Q: Which residue stands out at this site on the target, a YqgE/AlgH family protein from Desulfuromonas sp.?

A: A tryptophan on a strand, amid leucines and prolines. The structures and changes in binding discussed here are all computed, with none confirmed by measurement.

Q: The target sequence is: MRRSMILTLLLFSLSVPATGQGKLAPRTGTLLVATTQLADTRFQQSVILITRHNRAGTSGLVLNRPLGKLPSDLGGSLQTRPQGIFWGGPVAPLQVRALLLDNQQAAGKVLAEGLHLLNADELNAILHKTPLESGELRTYLGYAGWAPRQLAFEIARGDWLVLPVNAATLQQLNPEQMWRTLAPRSEANWI

The starting binder, a 63-residue minibinder, is: MSERERELAEKLERAKRKLAELMEKHNGNGYDDPETQKAFREVAKLFFMLMRERERERERRRQ

In silico complex, binder last:
């Protein structure tokens, strides 16, 4: 083994814990990244944020299926504009939830560092506050759900990779490129 | 509740029913369908318009 190879490995090990990501247990605030093994066409190439994971089952929001932006004529009366509107999943398509990506705001349910889940009332409160300086707000219609132990079975079958996430990471991910960015290189290159 | 708020709430409920019908038609797999996407955007638009109107009503009651 060459000495130059050891130096290169040290640089990668300091910057990224990516090599261990395939065996992370799912929990609230982790991502599910669809693999090419996933047969359910509703979720192919999806990235899902887990919002609840307990004995009653699992809930999550599909992060990478944008529906567009609010019309600009709505923004005159709102203090904080949503950065995007998304299809969150097939369950309860009329339920509105939001993600607040902000390290300085204490609102809603904390999912991960800087990542907050808001219900409709909490979203309404944020919409009428002073505009966020560094954060952003994303709105979701519907969600994804799993019965008890269903997600564990799907992971064991190879349908999902489990990855950690925080608000800073999500702010850097373009929804249209999110799956390609997060999926293993070998799977992303097959598309 | 103001007349404007009532009108928006009624429009939102109609938009929600249309979206539910389209989702039923596609067995929950309607995201890629252009008509379903338009219905989602209409629901989202009306939701935010209603939230804005409710805030206006809240401000009026504080006067």
């Amino acid at each position: 083994m060459r000495r130059s190879m050891i130096l290169t490995l040290l640089l990668f090990s300091l910057s990224v814990p990516a090599t261990g990501q395939g065996k992370l247990a799912p929990r609230t605030g982790t991502l599910l990244v669809a693999t090419t093994q996933l047969a359910d066409t509703r979720f192919q190439q999806s990235v899902i944020l887990i919002t609840r994971h307990n004995r009653a089952g699992t809930s999550g929001l599909v992060l990478n299926r944008p529906l567009g932006k609010l019309p600009s004529d709505l923004g005159g009366s709102l203090q904080t504009r949503p950065q995007g509107i998304f299809w969150g999943g097939p369950v309860a398509p009329l339920q509105v939830r939001a993600l607040l990506l902000d390290n300085q705001q204490a609102a809603g349910k904390v999912l991960a560092e800087g990542l907050h889940l808001l219900n409709a009332d909490e979203l309404n409160a944020i919409l009428h506050k002073t505009p966020l300086e560094s954060g952003e707000l994303r709105t979701y219609l519907g969600y994804a759900g799993w019965a008890p132990r269903q997600l564990a079975f799907e992971i064991a079958r190879g349908d999902w990779l489990v990855l950690p996430v925080n608000a800073a990471t999500l702010q850097q991910l373009n929804p249209e490129q999110m799956w390609r960015t997060l999926a293993p290189r070998s799977e992303a290159n097959w598309i | 509740m103001s007349e404007r708020e009532r009108e928006l709430a009624e429009k939102l409920e109609r938009a929600k029913r249309k979206l539910a019908e389209l989702m039923e038609k596609h067995n929950g797999n309607g995201y890629d369908d252009p008509e379903t996407q338009k219905a989602f955007r209409e629901v989202a638009k009306l939701f935010f318009m209603l939230m804005r109107e409710r805030e206006r009503e809240r401000e009026r009651r504080r006067q």

The best design so far is the parent. Substituted residues are the binder's, and those they touch are the target's. On the binder, K16 in helix 1 touches L94, loop residue N29 touches R42 and hydrogen-bonds to T41, and A44 in helix 2 touches I85. How does K16E+N29D+A44L affect the thermodynamic favourability of binding?

A: It is predicted to go up, and this variant becomes the parent. E16 stays on L94, D29 trades the T41 bond for contact with W87, and L44 reaches I85, V96 and L141. Leucine may fill a hydrophobic gap and aspartate may suit the positive R42, but their contributions cannot be separated.

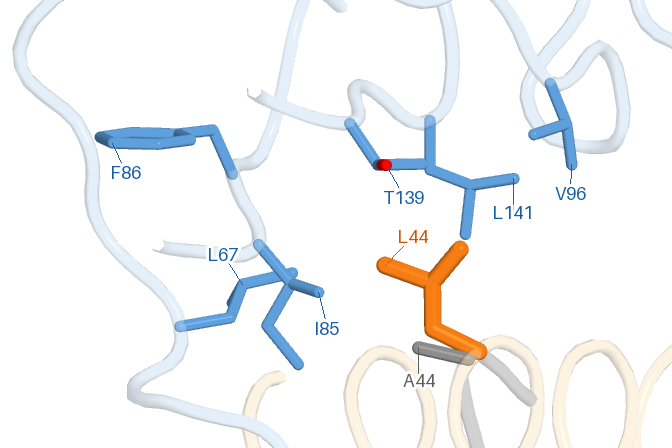
A44L beside target I85, V96 and L141, with the old side chain gray, the new one orange and target residues blue. Each close-up shows one of several predicted models, with close polar atoms joined by dashes; the description keeps to bonds found in a majority of the models.

Q: A20, in helix 1, has no steady contact. Is binding increased, decreased or unchanged by A20L?

A: Greatly increased, by prediction, so it is carried forward. L20 lies against target loop residues P93 and L94, probably burying nonpolar surface that alanine cannot reach.

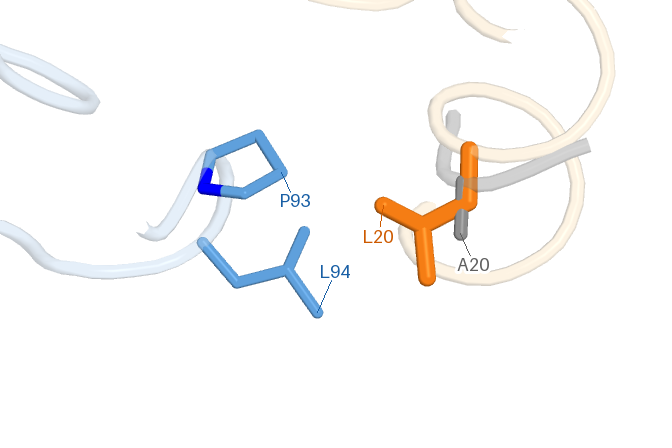
A20L beside target P93 and L94.

Q: E16 touches L94, while in helix 2 K45 grazes L70, P71 and L74, and E55 meets H128. Does E16Y+K45L+E55Q show enhanced affinity over the parent?

A: No, predicted affinity is diminished. Y16 covers P93 and L94, L45 touches P71, and Q55 keeps H128. Binder L20 loses L94, so tyrosine may be competing for that surface.

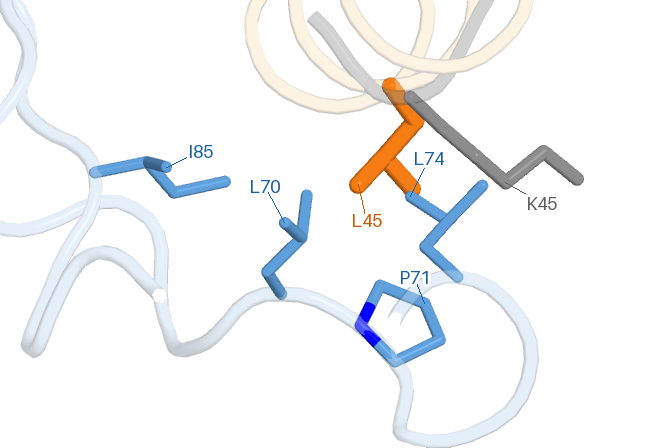
K45L near target L70, P71 and L74.

Q: F40, in helix 2, sits against L67, W87 and L141. Should I expect F40K to boost binding?

A: No, expect a decline. K40 keeps L67 and hydrogen-bonds to the P66 backbone, but loses W87 and L141, and the binder sits differently. A charged side chain seems a poor replacement for a ring in this hydrophobic patch.

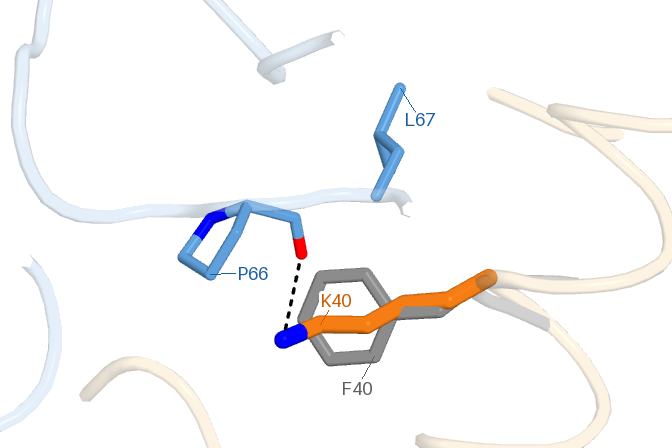
F40K near target P66 and L67, with the old binder laid onto the new pose.

Q: D29 touches R42 and W87, and L44 touches I85, V96 and L141. Loop residue Y31 contacts R65, P66, L67 and W87, and hydrogen-bonds to the P66 backbone. If built, would D29N+Y31R+L44A beat the parent?

A: Probably not; it is predicted to fall far short. N29 keeps only R42 and A44 only I85. R31 loses P66 and L67 and brings positive charge close to target R65. Repulsion and lost packing may both contribute.

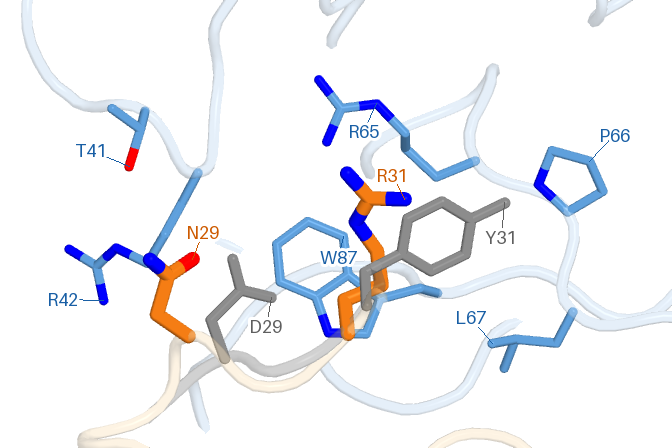
Y31R and D29N near target R42, R65, P66, L67 and W87.

Q: L20 covers P93 and L94, F47 in helix 2 touches V96 and A120, and E55 meets H128. What does L20A+F47S+E55T do to the favourability of binding?

A: It goes down sharply in the prediction. Neither A20 nor S47 holds a steady contact, while T55 keeps H128 and hydrogen-bonds to N124. That bond apparently cannot offset losing two hydrophobic side chains.

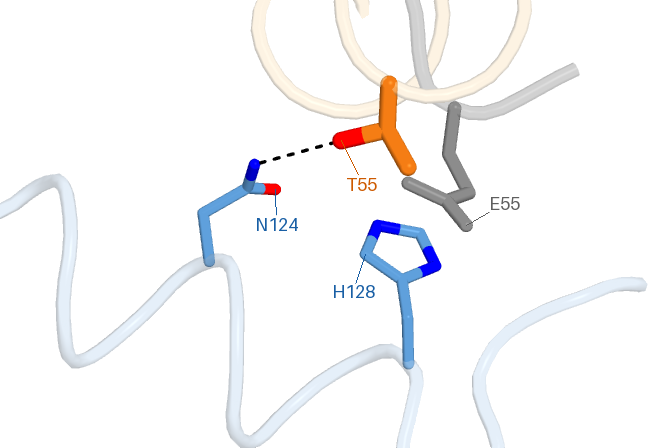
E55T beside target N124 and H128.

Q: E16 touches L94, L20 touches P93 and L94, and loop residue G28 grazes P90. How would you classify the effect of E16F+L20F+G28I on binding?

A: As a large predicted decrease. The binder cannot be placed reliably, so no contacts explain it. Two neighbouring rings might crowd each other, or the loop might need glycine's flexibility.

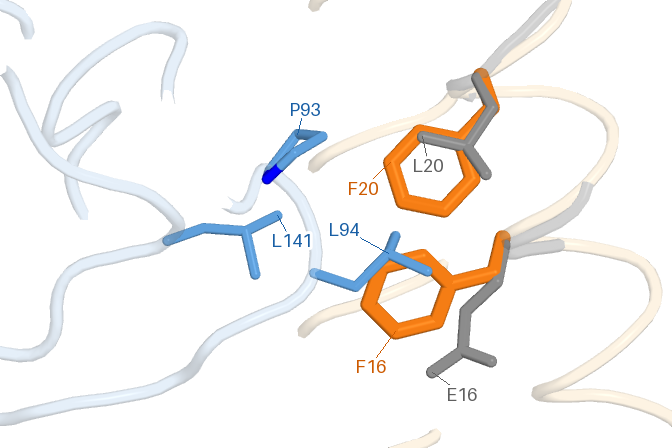
E16F and L20F near target P93, L94 and L141, with the variant laid onto the parent's pose.

Q: Does L20Q alone, replacing the leucine on P93 and L94, enhance affinity?

A: No, computed affinity is diminished. Q20 keeps L94 but loses P93. Glutamine is similar in size to leucine, which suggests that nonpolar character matters here as well as reach.

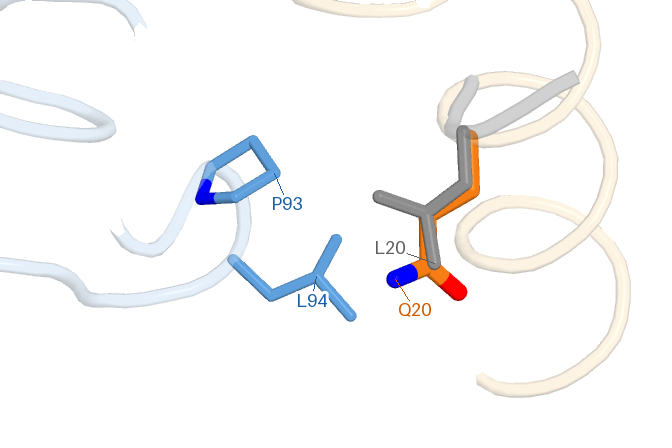
L20Q beside target P93 and L94.

Q: Y31 spans R65, P66, L67 and W87. Is a boost likely from Y31E?

A: No, expect a steep decline. E31 touches R42 and W87 but gives up R65, P66, L67 and the backbone hydrogen bond, and binder residues 29, 44 and 48 each lose a contact. Despite the nearby arginines, negative charge apparently cannot replace tyrosine's ring and hydroxyl.

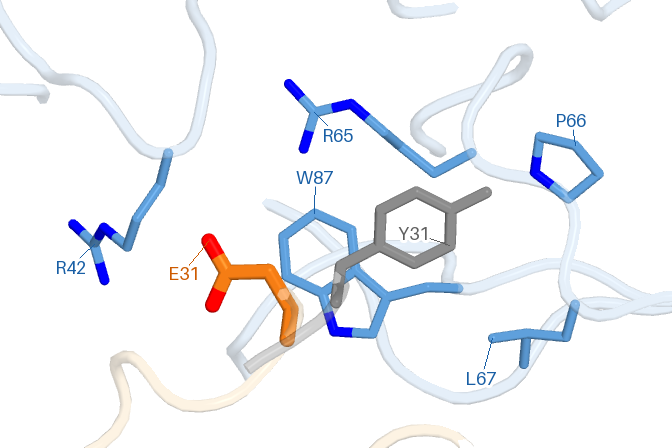
Y31E among target R42, R65, P66, L67 and W87.

Q: F48, in helix 2, nestles among L70, P82, L123, L127 and T139. Would F48Y outdo the parent?

A: Probably not; they are predicted to be about even, so F48 stays. Y48 keeps L70, L127 and T139 and hydrogen-bonds to the threonine, but loses P82 and L123. The bond may roughly balance the lost packing.

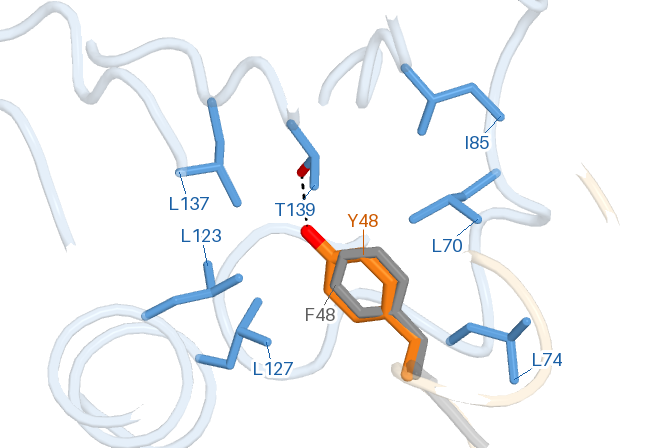
F48Y among target L70, L123, L127 and T139.

Q: And how does F48W, in that same pocket, affect the favourability of binding?

A: It is predicted to go down. W48 keeps L70 and L127 and reaches L78, but leaves P82, L123 and T139. The double ring is probably too large to sit as phenylalanine does.

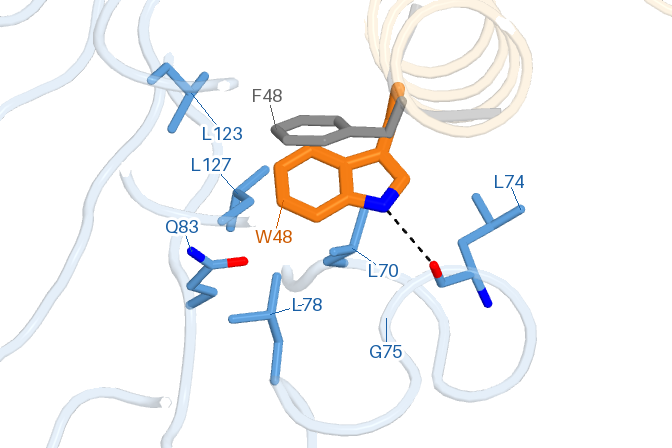
F48W among target L70, L78, L123 and L127.

Q: Y31 spans R65, P66, L67 and W87, while in helix 2 M49 touches L74 and R52 touches S77. Does Y31W+M49L+R52E increase binding, decrease it or leave it unchanged?

A: The prediction is a decrease. L49 keeps L74, and E52 touches G75 and hydrogen-bonds to S77. W31 retains R65 and W87 but loses L67 and P66, backbone bond included, which may outweigh those gains.

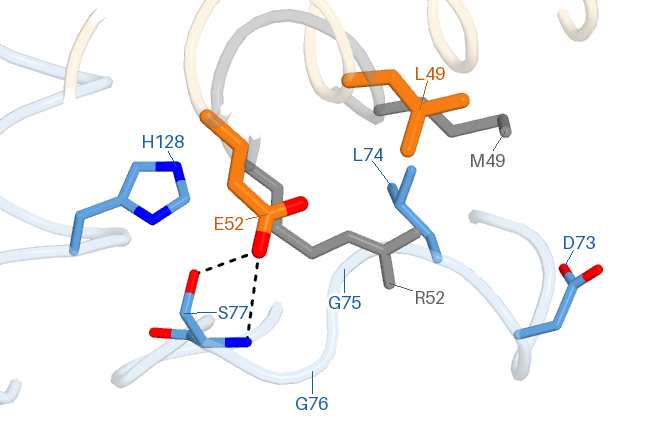
R52E and M49L beside target L74, G75 and S77.

Q: L20 covers P93 and L94, F48 occupies its pocket, and M51 in helix 2 touches N124 and L127. Does L20Y+F48V+M51Y have higher affinity than the parent?

A: No, far lower modelled affinity. Y20 keeps both partners and Y51 touches N124 and H128, but V48 reaches only L74 and L127, and binder V43 and L44 lose L141. An underfilled pocket is a plausible cause, though not an isolated one.

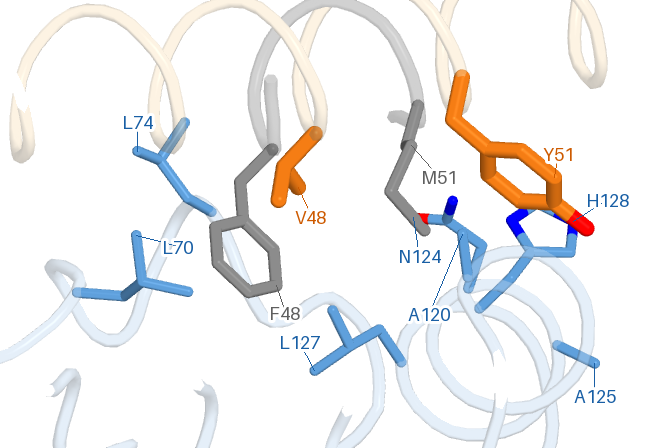
F48V and M51Y near target L74, N124, L127 and H128.

Q: Loop residue N27 grazes R42, M51 touches N124 and L127, and R52 touches S77. Should I expect a boost from N27Q+M51L+R52V?

A: Yes, a boost is predicted, and this becomes the parent. Q27 has no steady contact and L51 keeps only N124. V52 settles against G76 and L78, and binder R56 gains a hydrogen bond to the G75 backbone. A compact nonpolar residue may fit this target loop better, though the credit could be shared.

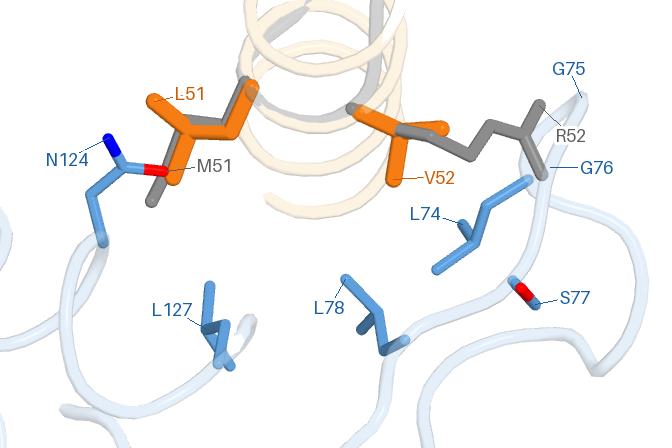
R52V and M51L near target G75, G76, L78 and N124.

Q: L20 covers P93 and L94, Q27 has no steady partner, and L44 touches I85, V96 and L141. Assuming L20E+Q27D+L44S were built, would it bind better than the parent?

A: Probably not; it is expected to trail far behind. E20 loses P93, D27 still has no partner, and S44 only brushes I85 and L141. Polar side chains likely leave both hydrophobic patches poorly covered.

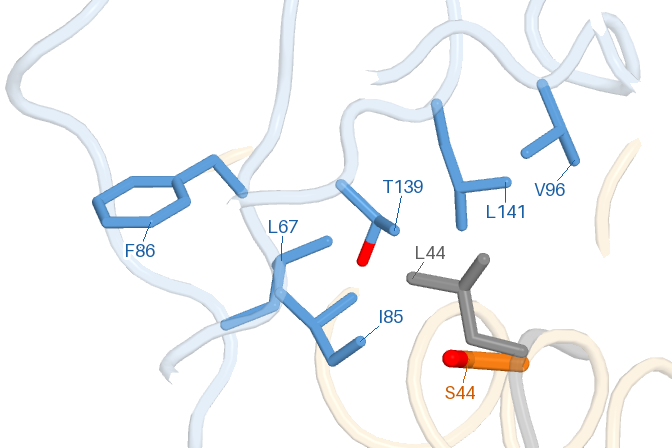
L44S near target I85, V96 and L141.

Q: M23 in helix 1 touches P93, F48 now contacts L74 as well as its pocket, and V52 meets G76 and L78. Which way does M23F+F48L+V52H move the favourability of binding?

A: Far down, as computed. F23 adds P90, and H52 touches L78 and hydrogen-bonds to H128. However, L48 loses P82, L127 and T139, binder L20 loses P93, and binder R56 loses its G75 bond. Leucine may be too small for the pocket, although any of the three could contribute.

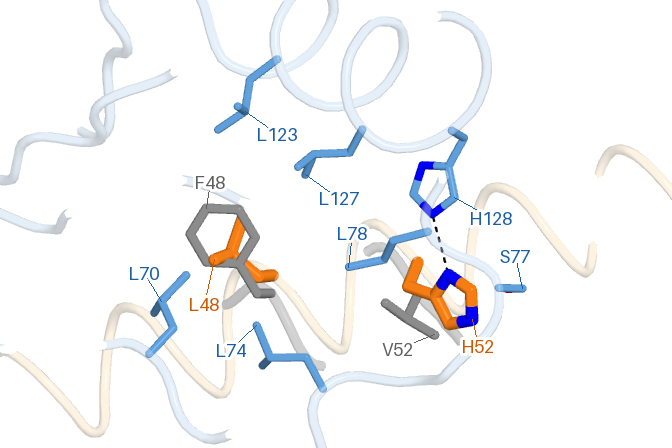
F48L and V52H among target L70, L74, L78, L123 and H128.

Q: M23 touches P93, D29 touches R42 and W87, and Y31 spans R65, P66, L67 and W87. How do you classify binding with M23I+D29M+Y31S?

A: Decreased, by prediction. I23 keeps P93 while binder L20 loses it, M29 keeps only R42, and S31 only W87. Serine has a hydroxyl but probably lacks the reach to use it as tyrosine does.

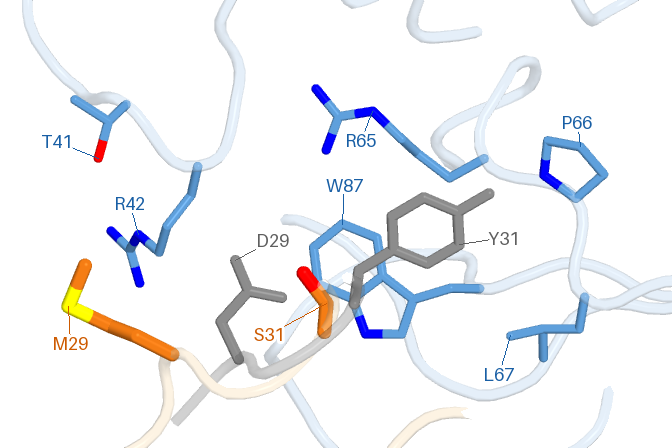
Y31S and D29M near target R42, R65, P66, L67 and W87.

Q: Which design is best overall?

A: The one carrying K16E+A20L+N27Q+N29D+A44L+M51L+R52V, which has a confidently modelled interface and is predicted to bind far better than the start.

Its sequence is: MSERERELAEKLERAERKLLELMEKHQGDGYDDPETQKAFREVLKLFFMLLVERERERERRRQ

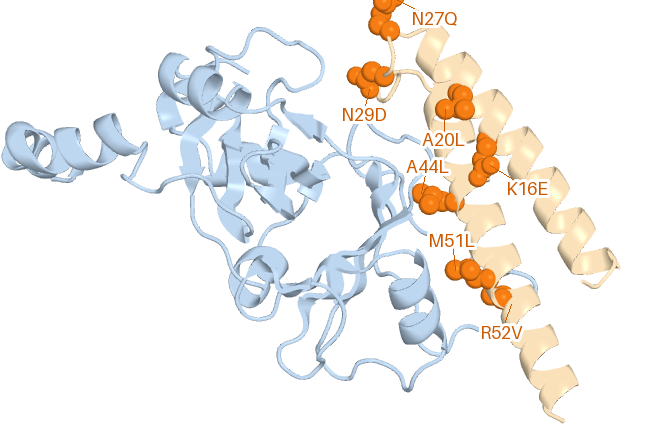
The final complex, with the target pale blue, the binder pale orange and side chains that differ from the start as orange spheres.

Q: What does this target want from a binder?

A: The predictions favor close hydrophobic packing, with side chains sized to each patch. Single substitutions give the clearest support: leucine at binder position 20 on target P93 and L94, tyrosine at 31 across R65, P66, L67 and W87 with its backbone hydrogen bond, phenylalanine at 40 on L67, W87 and L141, and phenylalanine or tyrosine at 48 among L70, L127 and T139.

Combined substitutions more tentatively favor leucine at 44 on target I85, V96 and L141, phenylalanine at 47 on V96 and A120, aspartate at 29 by R42, and valine at 52 against G76 and L78.

The predictions argue against small or polar residues at 20 and 44, charge at 31 or 40, and tryptophan or smaller aliphatic residues at 48. They also disfavor trading nonpolar packing for a new hydrogen bond, which at best breaks even.